# A nanobody against TrbM, mutant by mutant

The target is the bacterial conjugal transfer protein TrbM: MKNTVITAVLLCAFAAGTAHAEEKADPNDPCVMVLCLAGKLDGSSPVECDPMYKSFMSIRKKNKHGFLPNHTADARKKKLNECPAADAGTVNKIISSFGRLKSF

The starting binder is a nanobody: QVQLQESGGGLVQAGGSLRLSCAASGSIFRIVVAGWYRQAPGKQRELVAVIYDDDPGYADSVKGRFTISRDNAKNTVYLQMDSLRPEDTAVYYCNAIVKGSSSGFYWGQGTQVTVSS

This is the structural model for those sequences.
């Protein structure tokens, strides 16, 4: 029994599917946001990404004269760059396509 | 319907290597974007590698040690993990946006990686 601790660990450690079912992604998680928006660059907009699209679009800059597209793009880029794994090229493509939009 | 199945996890000594696979099955045209997440006990899930098109990205904690790649013919994404450390111990999950008859966002079930000192 005591001499088989390694074997028991292997048997216990690998029950697939015993982790919590996938927690719902936080719509404000910059990493899931990058994944969803990269998919949208390719024309793939799964419904599961709708909260992430809404969260990204809710980042808006305006002043008394109205919506500020360039400031909005900068704020959205800053949000995406909070994801440590995000590639700068992918973020730049996302912002070039979507960063200045009021809506999808 | 599409499913993602991870494999390649296990117990390895520090300094060792493992290669994780995430195979997409079902009616699919391609994997559009894929990522590898990990979750250690008591910690939040973190994205450690992502691949969109041919552009990989990595968290600083794994840069130079982990390599994400994909084989489009096999609908499979890989994570090569070299120079493993005890702090890499976690359940590793793949996720992907997959284009098929409609697009879907999928998570795998996870595979345990345990790195002993």

The site centers on a target helix bearing Leu35, Ala38 and Asp42, flanked by the target's Ser44 to Cys49 and Ala85 to Lys93. Residues are numbered sequentially along each chain, without an antibody scheme. All structures and binding effects here are computed rather than measured, and may be mistaken.

Mutations are in the binder. Each mutant is built on and compared with the baseline, the best design so far.

## CDR2 and its neighboring loops

What happens with V33W and Y58V? Val33 in CDR1 rests against the target's Leu35 and Ala38, while Tyr58 in CDR2 shares a backbone hydrogen bond with its Ala85. Predicted affinity decreases sharply, and no reliable binding arrangement emerges. Tryptophan may be too bulky here, though either mutation could be responsible.

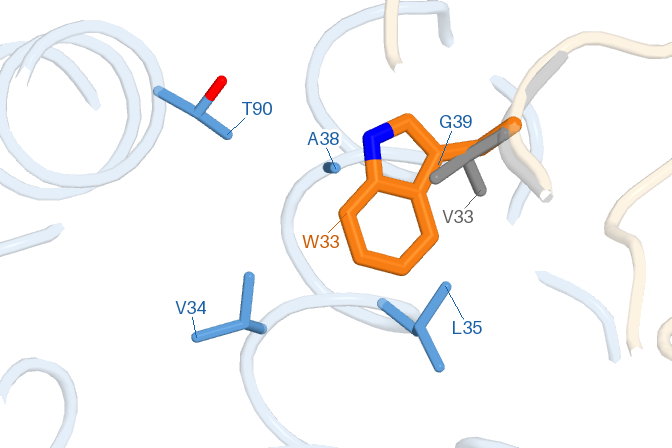
V33W, overlaid on the baseline pose near target Leu35 and Ala38, with the old side chain gray, the new orange and the target blue. Throughout, dashed lines are the polar contacts of just the one model drawn; the text counts only contacts that most of the models share.

How do Y52F and S103T fare? Tyr52 in CDR2 contacts the target's Ala38, Leu41 and Thr90. Ser103 in CDR3 touches its Ser44 and Pro46, hydrogen-bonding to the serine. Predicted affinity increases, and both mutations enter the baseline. The packing partners remain, the hydrogen bond goes, and binder Lys99 gains a salt bridge to target Asp42. Phenylalanine may suit this largely nonpolar patch, but the credit cannot be divided.

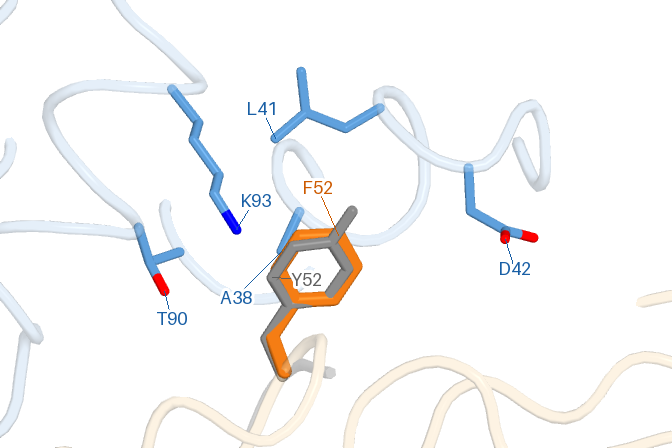
Y52F beside target Ala38, Leu41 and Thr90.

What about Y58K with G104M? Tyr58 makes its backbone bond to target Ala85, and Gly104 in CDR3 grazes the target's Pro46 and Glu48. The result is a large decrease in predicted affinity. Lys58 has no lasting contact, and Met104 only brushes target Pro46. Lysine has the same backbone atoms, so the ring may have helped position them.

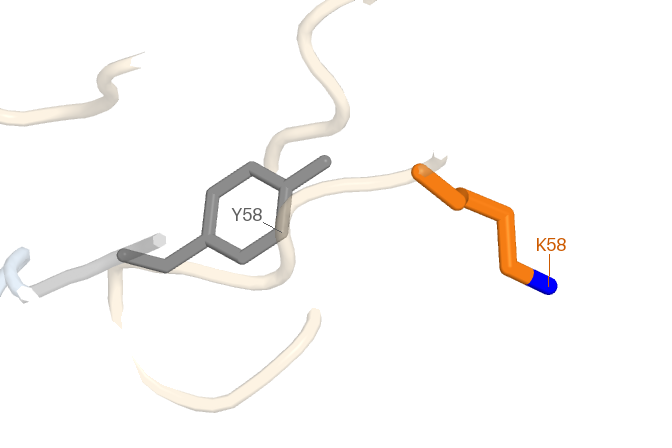
Y58K, with the old binder overlaid on the new pose and no target residue close enough to draw.

## CDR2 and the base of CDR3

What follows from G57V and N95D? Gly57 lightly touches the target's Ala85 and Asp87, and Asn95, at the base of CDR3, just reaches its Leu35. Predicted affinity decreases steeply, with no dependable placement of the binder. Valine might crowd the loop, or aspartate might bury a charge beside leucine.

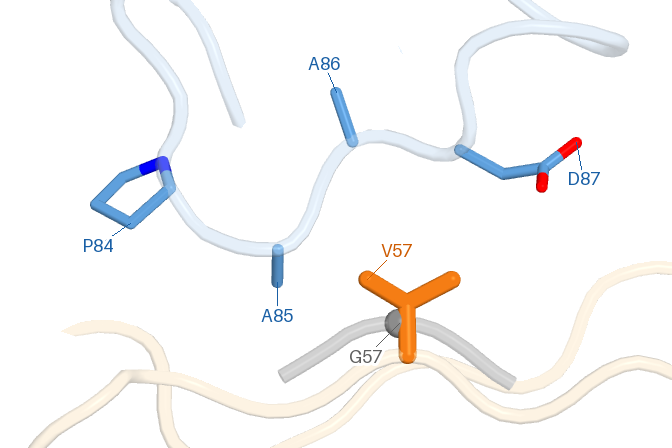
G57V beside target Pro84 to Asp87.

How does D55H combine with N95L? Asp55 in CDR2 forms a salt bridge with target Lys93 but sits near the like-charged target Asp87. Asn95 skims target Leu35. Predicted affinity is about the same, so the baseline stays. His55 makes only faint contacts, while Leu95 packs against that leucine. Lost attraction may be offset by reduced repulsion or added packing.

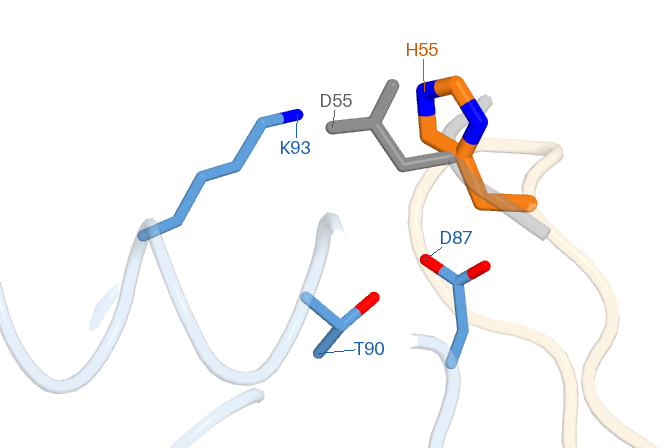
D55H near target Asp87, Thr90 and Lys93.

What do V32K and F52L do? Binder Val32 in CDR1 lies against the target's Asp42 and Ser44, and Phe52 covers its Ala38, Leu41 and Thr90. Predicted affinity decreases greatly. Lys32 pairs with target Asp42, but the binder's Arg30 and Lys99 lose their bridges to it, and Leu52 misses target Leu41. Crowded positive charges, a smaller side chain at 52, or both could be the cause.

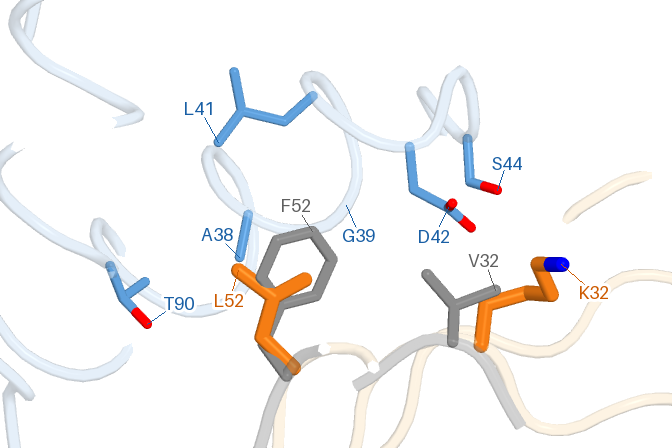
F52L and V32K near target Ala38, Leu41, Asp42 and Ser44.

What is the effect of D53A alone? Asp53 in CDR2 has a salt bridge to target Lys93. Predicted affinity decreases. Ala53 keeps no regular contact, suggesting that the charge pair contributes.

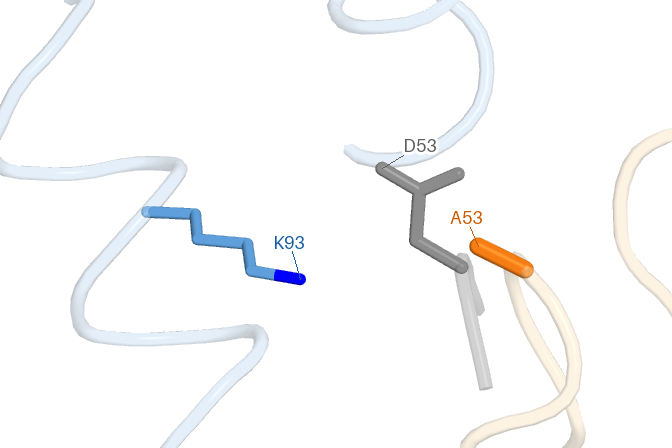
D53A beside target Lys93.

## The CDR1 and CDR3 loops

Where do F29A and G100S lead? Neither Phe29 in CDR1 nor Gly100 in CDR3 touches the target consistently. Predicted affinity hardly changes, and neither mutation is kept. The replacements also stay clear of the target. Binder Lys99 loses its bridge to target Asp42, which therefore seems dispensable.

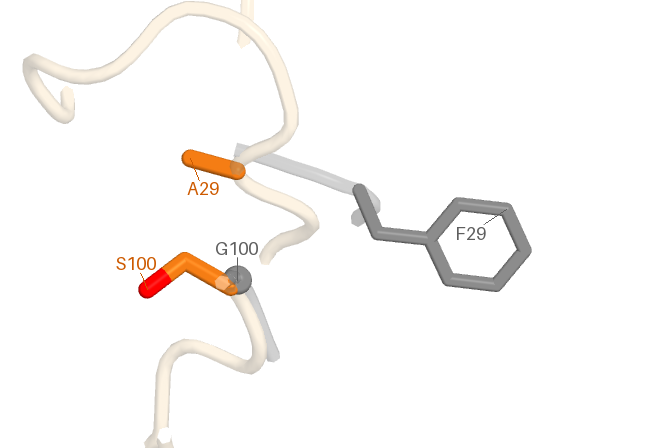
F29A and G100S, with no target residue close enough to draw.

How about T103S with F105L? Thr103 meets the target's Ser44 and Pro46, while Phe105 spreads across its Val32, Cys36, Pro46, Glu48 and Cys49. Here predicted affinity decreases. Of these partners, Ser103 keeps only the proline and Leu105 only the glutamate. Leucine probably cannot cover the ring's broad footprint, although the serine may share the blame.

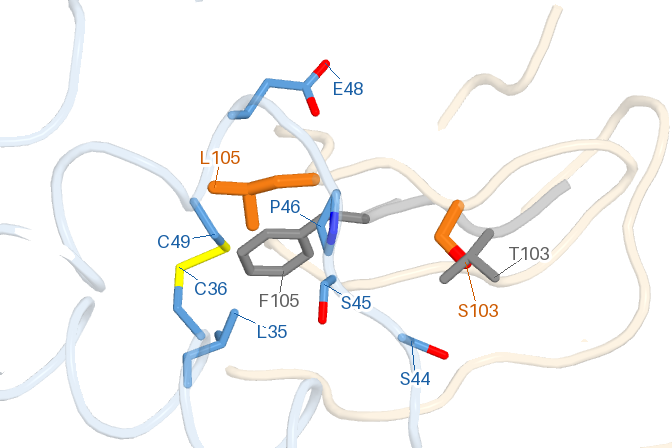
F105L and T103S near target Cys36, Ser44, Pro46, Glu48 and Cys49.

What comes of P56E and G104R? Pro56 in CDR2 grazes target Asp87, and Gly104 lightly touches the target's Pro46 and Glu48. An increase in predicted affinity carries both mutations into the baseline. Arg104 packs against target Glu48 and forms a salt bridge with it, and binder Phe105 adds a backbone hydrogen bond to the same residue. Glu56 remains peripheral, making arginine the likelier contributor, though it is not tested alone.

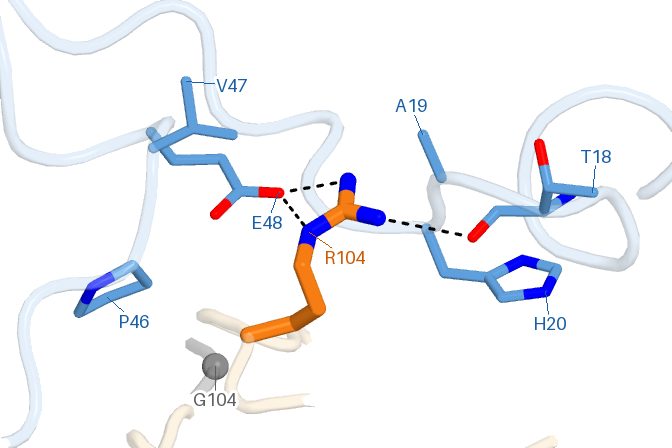
G104R near target Pro46, Val47 and Glu48.

## Around the target's Leu35 and Asp87

How does V33A fare by itself? Val33 sits against the target's Leu35 and Ala38. Predicted affinity decreases sharply. Ala33 reaches only the leucine, which binder Tyr37 stops contacting. Removing two methyl groups probably loosens the center of the interface.

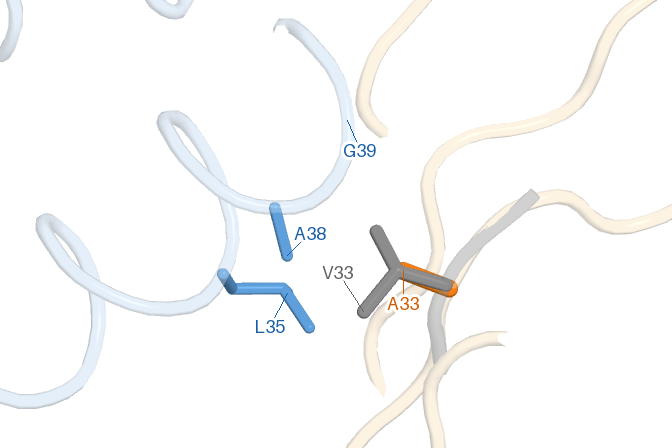
V33A facing target Leu35, Ala38 and Gly39.

What does N95R do? Asn95 has only a glancing contact with target Leu35. Predicted affinity increases, and Arg95 joins the baseline. It merely brushes target Val32, while binder Val50 regains packing against target Leu35. The benefit may be indirect, as arginine's own contacts do not explain it.

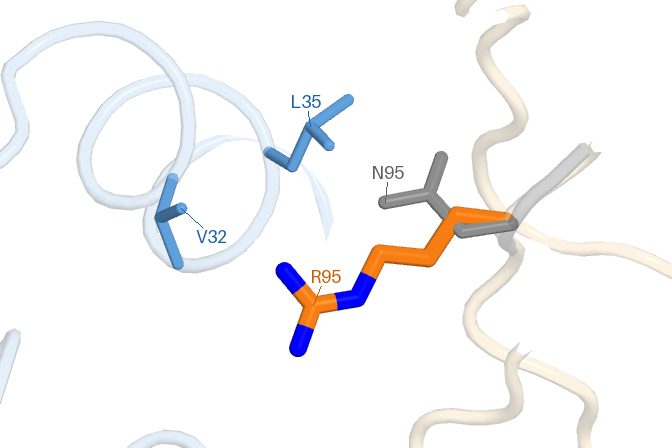
N95R near target Val32 and Leu35.

What happens with D55E and R95L? Asp55 bridges to target Lys93, touches its Gly89 and lies near its Asp87. Arg95 skims target Val32. For this mutant, predicted affinity decreases. Glu55 retains only the unfavorable closeness to the aspartate, and Leu95 packs against target Leu35 as binder Tyr37 loses that contact. Unbalanced repulsion or the missing arginine could account for the drop.

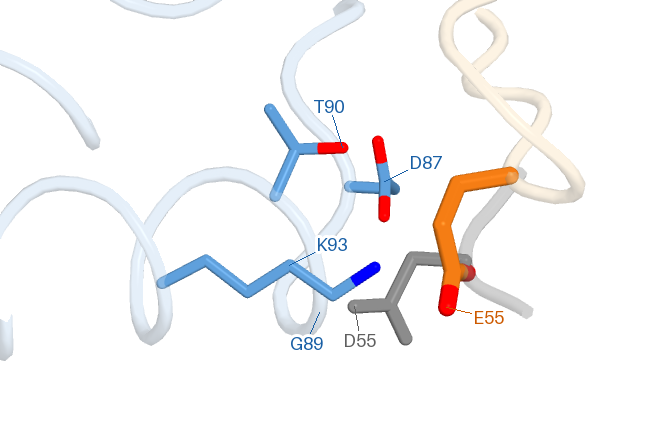
D55E near target Asp87, Gly89 and Lys93.

And V33Q with T103D? Val33 contacts the target's Leu35 and Ala38, and Thr103 leans on its Ser44. Predicted affinity decreases heavily, and the binder finds no trustworthy position. A polar amide may suit the nonpolar helix face poorly, but the added negative charge could also matter.

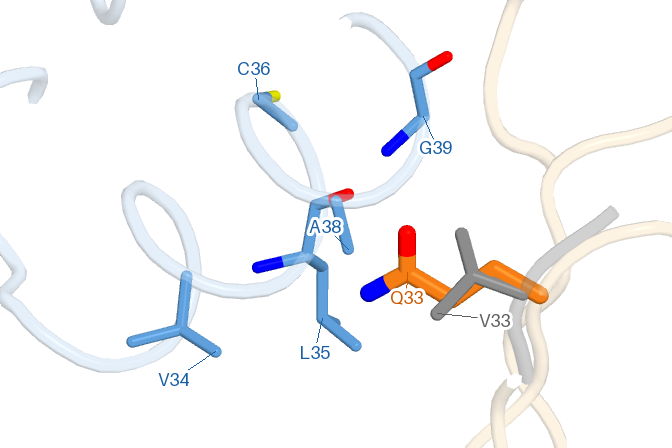
V33Q, overlaid on the baseline pose near target Leu35 and Ala38.

What difference does V50K make? Val50 in CDR2 packs against target Leu35. Predicted affinity stays roughly level, and the baseline keeps valine. Lys50 forms a salt bridge with target Asp87 and a hydrogen bond with its Thr90. These may only repay the lost packing and the cost of shedding water.

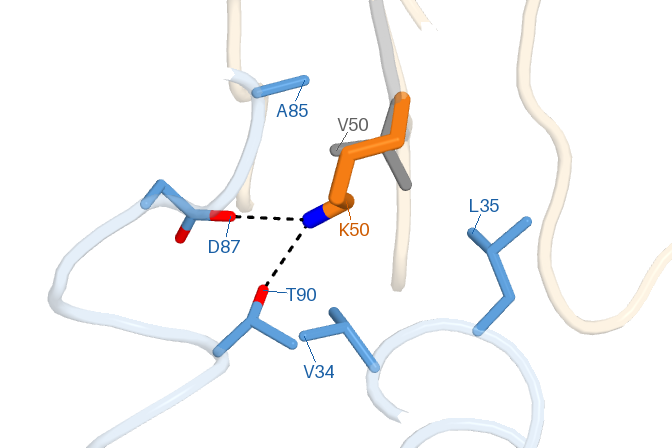
V50K near target Leu35, Asp87 and Thr90, with the old binder overlaid on the new pose.

How do D55K and E56N turn out? Asp55 pairs with target Lys93 and touches its Gly89, and both Asp55 and Glu56 lie near its Asp87. Little changes in predicted affinity, so neither mutation is adopted. Lys55 packs against the aspartate without a salt bridge, and Asn56 grazes it. Relieved repulsion may again balance the lost charge pair.

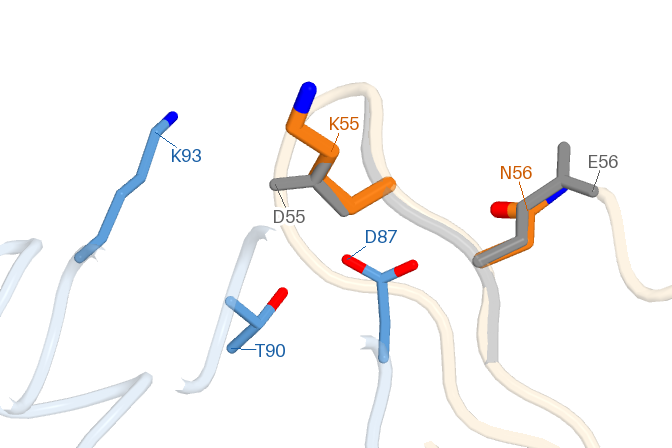
D55K and E56N near target Asp87, Thr90 and Lys93, with the old binder overlaid on the new pose.

What results from R95V and I97F? Arg95 brushes target Val32, and Ile97 in CDR3 rests on its Pro46. The decrease in predicted affinity is large. Val95 just reaches target Leu35, while Phe97 touches the target's Leu35, Cys36, Gly39, Pro46 and Cys49. However, binder Val32 loses target Ser44, and binder Val33 loses target Leu35. The ring may wedge CDR1 away, and removing arginine may add to the cost.

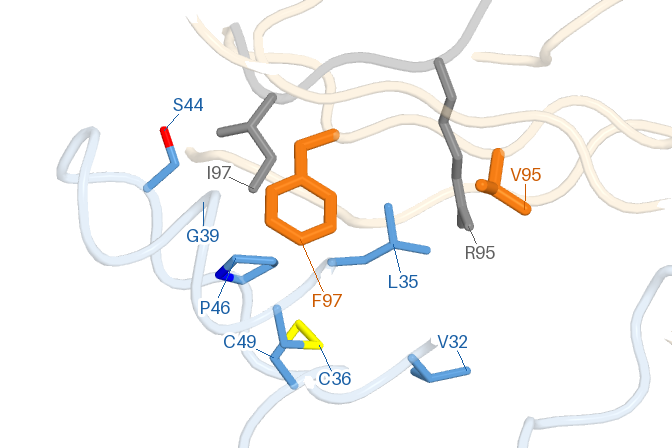
I97F and R95V near target Val32, Leu35, Cys36 and Pro46.

## What TrbM wants from a binder

The best design carries Y52F, P56E, N95R, S103T and G104R, with a confidently modelled interface and much higher predicted affinity than the start: QVQLQESGGGLVQAGGSLRLSCAASGSIFRIVVAGWYRQAPGKQRELVAVIFDDDEGYADSVKGRFTISRDNAKNTVYLQMDSLRPEDTAVYYCRAIVKGSSTRFYWGQGTQVTVSS

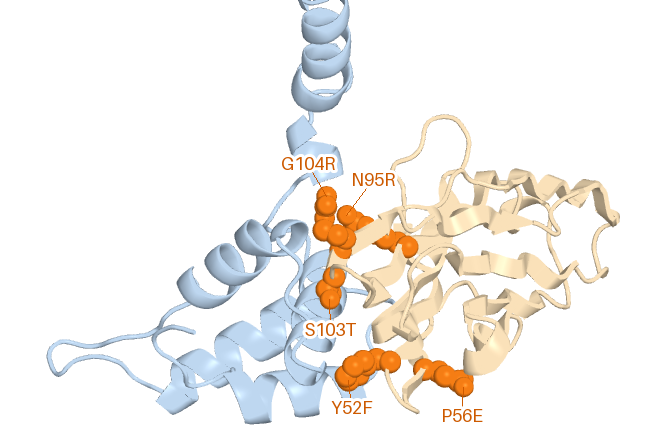
The final complex, with the target pale blue, the binder pale orange and the mutated side chains as orange spheres.

The predictions favor a closely fitted nonpolar center. Binder Val33 covers the target's Leu35 and Ala38, Phe52 its Ala38 and Leu41, and Phe105 the patch around its Pro46 and Cys49. They also favor keeping binder Ile97 and Tyr58, although these are only changed alongside other positions.

Around that center, the preferred designs offer complementary charges: binder Arg104 for target Glu48, Asp53 for target Lys93, and Arg30 for target Asp42. Arginine is also favored at binder position 95, for unclear reasons. Binder positions 29, 50, 55, 56 and 100 appear more tolerant.

The clearest things to avoid are shrinking binder Val33 and removing the charge of binder Asp53. Paired mutations also caution against bulky or polar residues at 33, leucine at 52 or 105, and lysine at 32. Extra contacts or a new salt bridge do not by themselves guarantee higher predicted affinity.